The starting design was a nanobody modelled against an OsmC family protein from Agrilactobacillus, with its CDR3 lying along a strand near the target's C-terminus. All structures and binding effects described here were computed, and none was measured in a laboratory.

Target sequence: MEKHLTVNLNDAGMVMTNKGQTVHIGHGSGEVSPVKLLQTAAAACTLGTYRIILENSKIPYSDLSIESTMIQADTAPNQVKALKMVLTVRGAKATDEKLALILKMTHRSCTVVQSIQGTIDVDTQLVIAQA

Starting nanobody: QVQLVESGGGVVQPGRSLRLSCAASGSVSSIVFMGWYRQAPGKQRELVASIRISNGRTNYADSVKGRFTISRDNSKNTMYLQMNSLKPEDTAVYYCYAEVLERKTPTVSTLNRYWGQGTQVTVSS

Numbering runs sequentially along each chain, with no antibody scheme. Binder T107, S109 and L111 paired backbone to backbone with target L126 and I128, as neighboring strands do in a sheet, and P106 hydrogen-bonded through the backbone to target Q125. Binder L101 packed on target V127, V108 on L126 and I128, and L111 on A129. Binder K104 formed a salt bridge with target D96, while R113 hydrogen-bonded to the backbone of target A131, close to the like charge of target R90. Each mutant was made from the best design so far, called the parent.

The mutant with L101->Y and T107->L ranked far lower than the starting design. It could not be placed confidently on the target. Binder L101 had packed on target V127 and T107 had paired with target L126, so either a bulkier ring or a greasy side chain near target D123 may have been unwelcome.

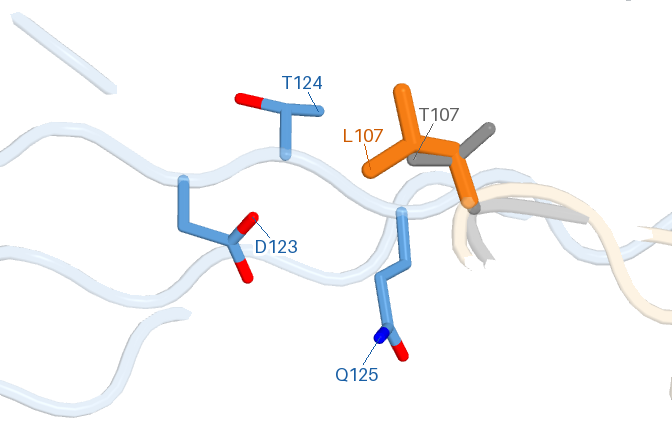
T107->L beside target D123, T124 and Q125, with the old side chain gray, the new one orange and target residues blue. Each close-up shows one of several predicted models, with close polar atoms joined by dashes; only those that persist from model to model count as bonds in the text.

For V108->L with R113->F, the predicted effect was strongly negative, and no reliable pose emerged. Leucine may have fitted less well than the compact valine against target L126 and I128, and a phenylalanine side chain could not supply arginine's hydrogen bond to target A131.

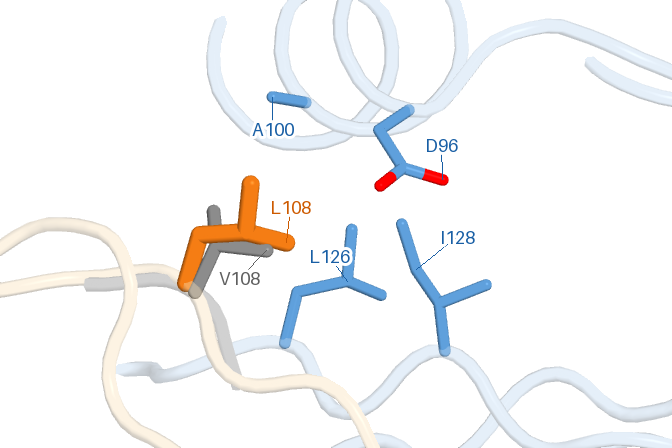
V108->L among target D96, A100, L126 and I128.

Together, T107->S, S109->L and R113->L scored below the parent. The backbone pairing survived, and L109 added packing on target Q125 and V127, but L113 only grazed target Q130 and made no bond to A131. The added packing apparently did not offset the other changes.

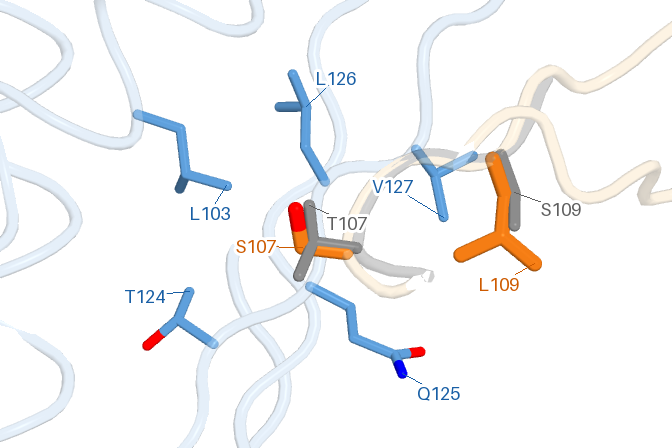
S109->L and T107->S with target L103 and T124 through V127.

With S109->R and L111->P, predicted affinity decreased sharply and the binder's position became uncertain. Both original residues had paired with the target strand. Proline has no backbone NH to donate, so it plausibly broke the pairing with target I128, though the arginine could also have contributed.

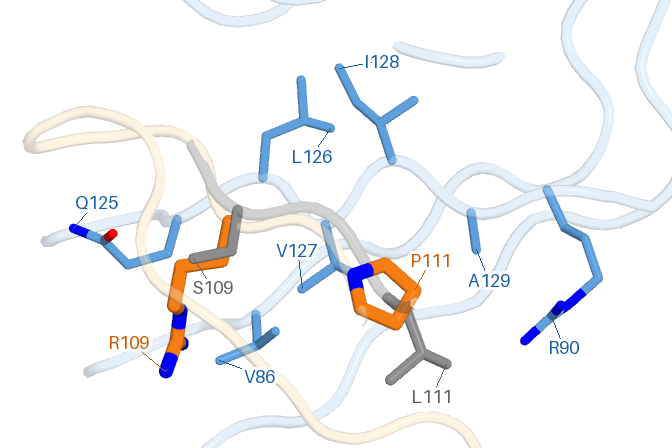
L111->P and S109->R near target R90 and Q125 through A129.

The combination of R52->K, S109->F and L111->A ranked higher and became the parent. In CDR2, K52 formed a salt bridge with target E67, where arginine had made no steady contact. F109 kept the backbone pairing and covered target Q125 and V127, surface that serine had not packed on, while the smaller A111 preserved leucine's contacts with target I128 and A129. Binder E99 also gained a salt bridge with target R90, and P106 lost its hydrogen bond. No single replacement could be credited.

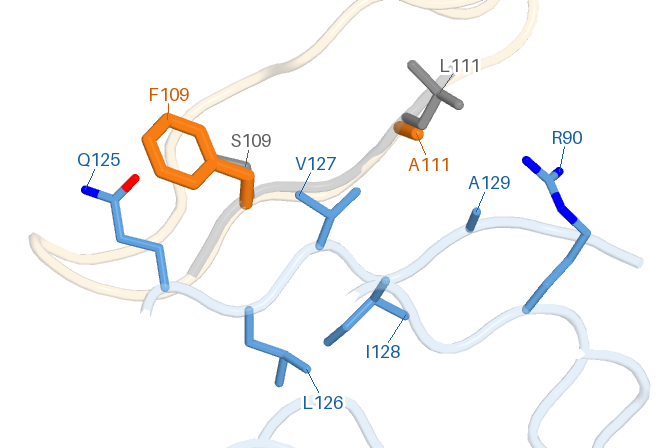
S109->F and L111->A with target R90 and Q125 through A129.

A mutant carrying F109->V and R113->G scored far below this new parent. Its pose was unresolved, so explanations were tentative: valine offered less surface to lay over target Q125 and V127, and glycine removed the side chain that had reached target A131.

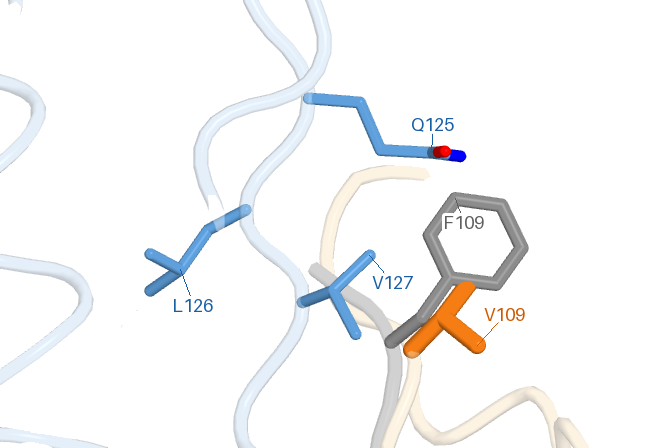
F109->V beside target Q125, L126 and V127.

Pairing T107->K with R113->G left the ranking about unchanged, and the parent was retained. K107 added a salt bridge with target D123 while still pairing with L126, and G113 had no steady contact. A gain and a loss may have cancelled. Glycine at 113 was tolerable here, which cast more suspicion on V109 in the preceding mutant.

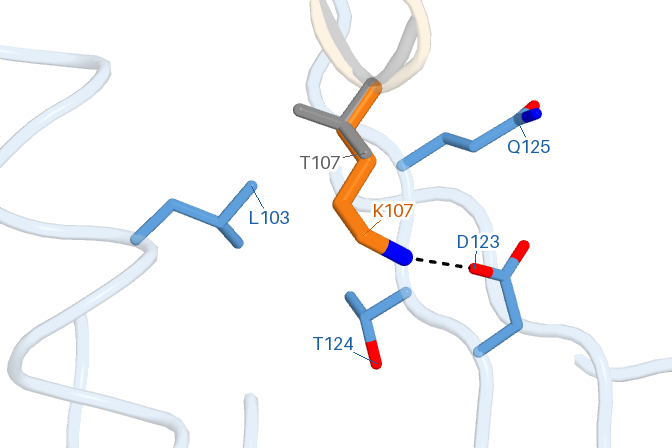
T107->K near target L103, D123, T124 and Q125.

The predicted effect of P106->A, F109->N and R113->H was negative. A106 recovered a backbone hydrogen bond to target Q125, and H113 traded the bond to target A131 for packing and a hydrogen bond at Q130. The small, polar N109 kept its backbone bonds but did not pack on target Q125 or V127, a plausible cost.

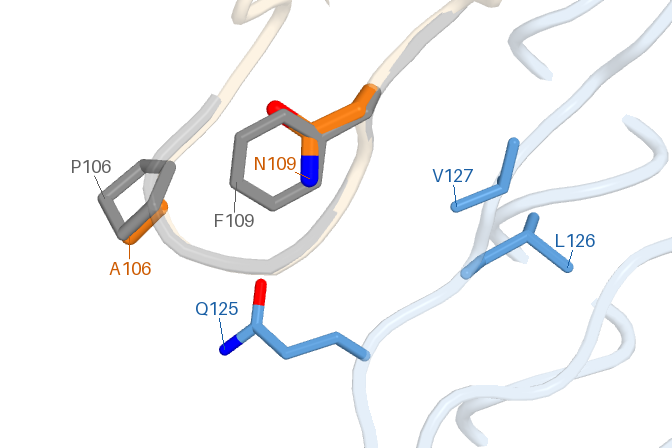
F109->N and P106->A along target Q125, L126 and V127.

Predicted affinity decreased with K104->H, F109->K and R113->Y. H104 lost the salt bridge to target D96, K109 kept only the backbone pairing, and Y113 merely brushed target R90, Q130 and A131. Each replacement gave up a side-chain interaction, so the cost may have been shared.

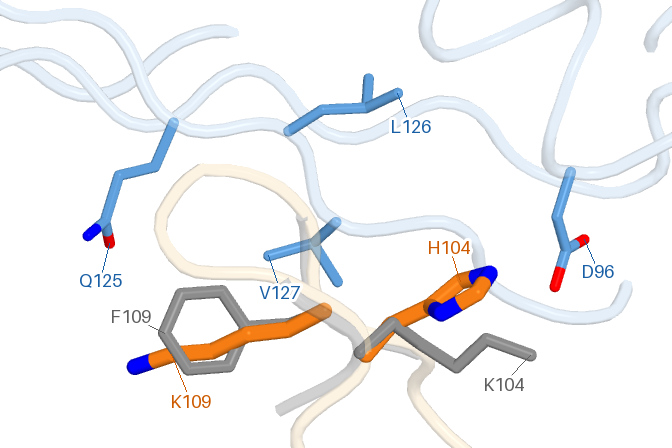
F109->K and K104->H with target D96, Q125, L126 and V127.

S54->T, P106->Q and F109->M scored about level with the parent and were not carried forward. T54 lost serine's hydrogen bond to target E67, while Q106 and binder R103 gained hydrogen bonds to target Q125. M109 packed on target Q125 and V127 as phenylalanine had, suggesting that a long, flexible hydrophobic side chain could stand in for the ring.

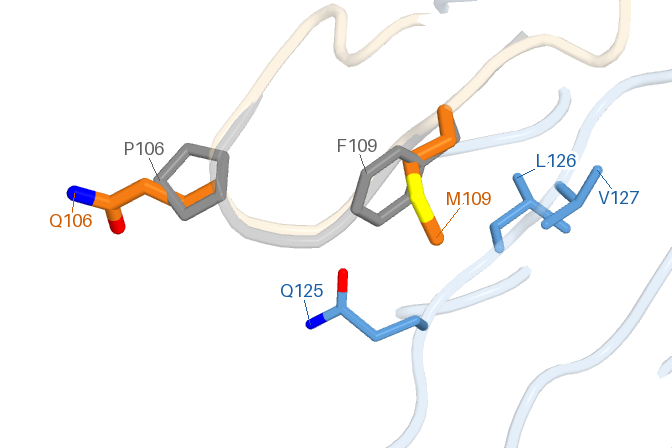
F109->M and P106->Q beside target Q125, L126 and V127.

The mutant with E99->L, P106->T and A111->P ranked far lower, and no dependable complex was predicted. Leucine removed the charge that had paired with target R90, and P106 had been only lightly in contact with target Q125. Proline at 111 again accompanied an uncertain pose, consistent with a need for the backbone bond to target I128.

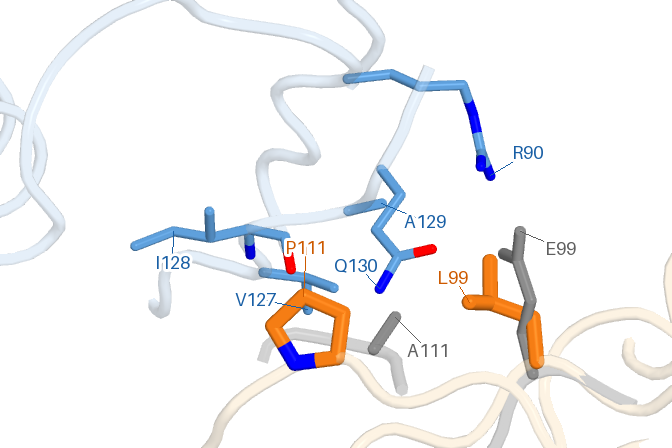
A111->P and E99->L, laid onto the parent's pose, with target R90 and V127 through Q130.

With V100->A, T107->R and T110->V, predicted affinity increased, and this mutant became the parent. R107 formed a salt bridge with target D123 and kept the pairing with L126. Position 100 still had no steady contact, and position 110 still only skimmed target D96 and I128. Binder K52 gained packing on target E67, as did R113 on Q130. The new charge pair was the most visible explanation, although it was not isolated.

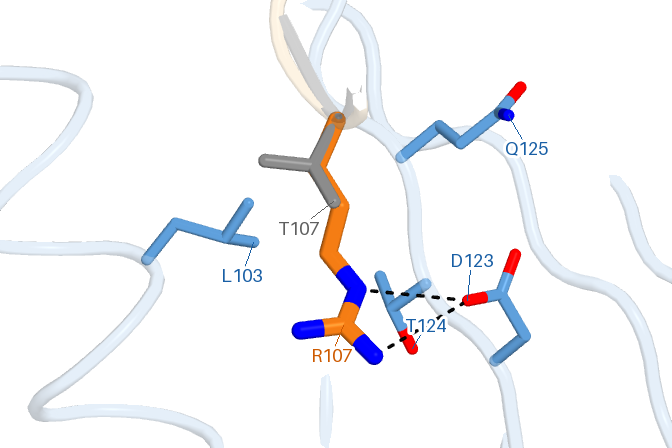
T107->R near target L103, D123, T124 and Q125.

K52->S, N55->K and R107->N together scored below that parent. The short, neutral S52 and N107 gave up the salt bridges with target E67 and D123, although N107 still paired with target L126. K55 packed on E67, which asparagine had hardly reached, but formed no bridge. This supported a role for positive charge at 52, 107 or both.

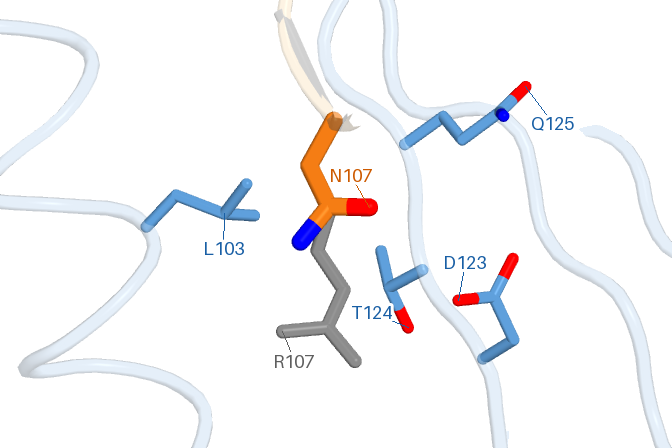
R107->N near target L103, D123, T124 and Q125.

For N55->D, L101->E and F109->Y, the predicted effect was negative. D55 lost its slight contact with target E67, perhaps through repulsion. E101 still packed on target V127, but brought a charge to a hydrophobic contact, and Y109 retained V127 and the backbone pairing while losing target Q125. Binder K104 gained packing on target D96, whereas K52 and R113 lost theirs on E67 and Q130.

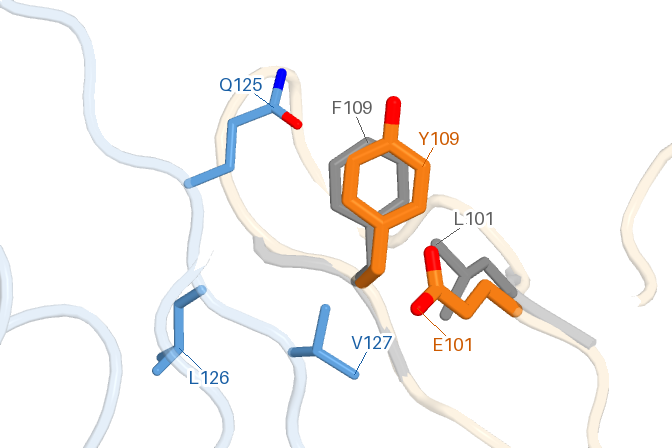
F109->Y and L101->E beside target Q125, L126 and V127.

F33->I with S54->G ranked higher, and both replacements were carried forward. In CDR1, I33 lightly touched target R90, where phenylalanine had made no steady contact. G54 gave up the hydrogen bond to target E67 and K52 lost its packing there, but binder R57 gained a salt bridge with that glutamate. Glycine may have let CDR2 bend to bring R57 in, though the contacts did not establish which replacement mattered.

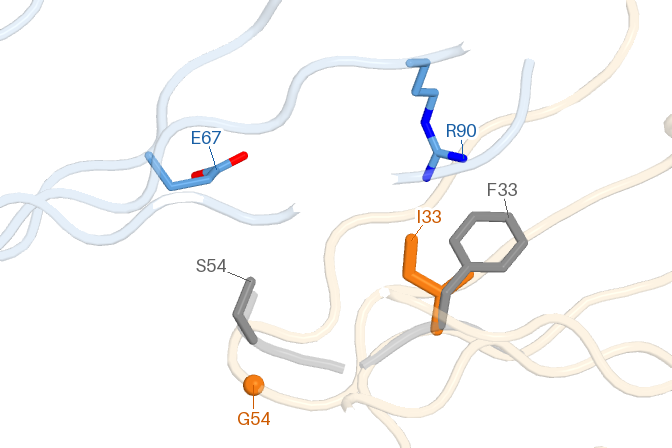
S54->G and F33->I with target E67 and R90.

Restoring the starting residues with K52->R, F109->S and A111->L decreased predicted affinity greatly. R52 bridged to target E67 in this setting, and L111 kept alanine's contacts. However, S109 lost the packing on target Q125 and binder R57 lost its bridge to E67. Intact backbone pairing and a regained bond from P106 to Q125 apparently could not compensate.

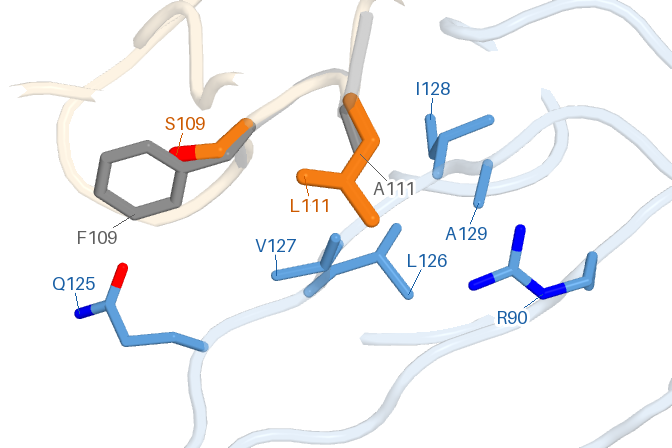
A111->L and F109->S with target R90 and Q125 through A129.

The mutant combining K52->L, R107->K and F109->I scored far below the parent. K107 kept the bridge to target D123, but L52 made no steady contact and R57 also lost its bridge to target E67. I109 held the backbone pairing and packed on target V127 instead of Q125. Binder L101 lost its packing on V127 and V108 its packing on target L126, although R103 gained a hydrogen bond to Q125. Both the lost charge pairs and looser CDR3 packing may have contributed.

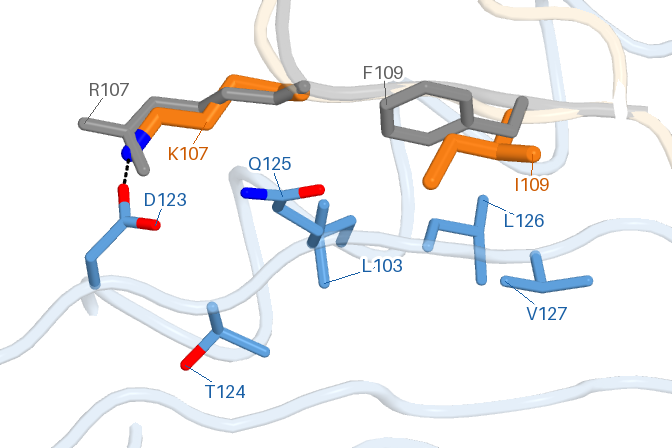
R107->K and F109->I with target L103 and D123 through V127.

The best design overall carried F33->I, R52->K, S54->G, V100->A, T107->R, S109->F, T110->V and L111->A. It ranked far higher than the starting design, with a moderately confident predicted interface.

Final nanobody: QVQLVESGGGVVQPGRSLRLSCAASGSVSSIVIMGWYRQAPGKQRELVASIKIGNGRTNYADSVKGRFTISRDNSKNTMYLQMNSLKPEDTAVYYCYAEALERKTPRVFVANRYWGQGTQVTVSS

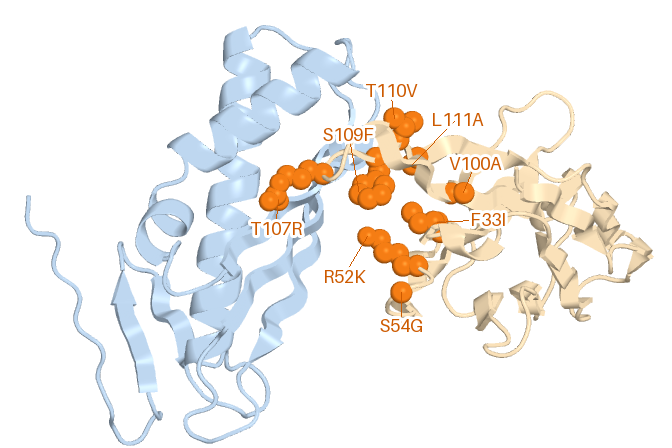
The whole final complex, with the target pale blue, the binder pale orange and side chains that differ from the start as orange spheres.

Against this target, the predictions favored a CDR3 that paired with target L126 and I128 through the backbones of binder 107, 109 and 111. Hydrophobic side chains surrounded that pairing: L101 on target V127, V108 on target A100, L126 and I128, A111 on target A129, and phenylalanine, or possibly methionine, at 109 over target Q125. Complementary charges flanked it, with R107 facing target D123, K52 and R57 facing target E67, and E99 facing target R90. Binder R113 kept its bond to target A131 but appeared less essential.

Because replacements always came in groups, the cautions remained inferences. The predictions disfavored proline at 111, small, charged or beta-branched residues at 109, acidic residues at 55 or 101, and removal of the charges at 52, 99 and 107.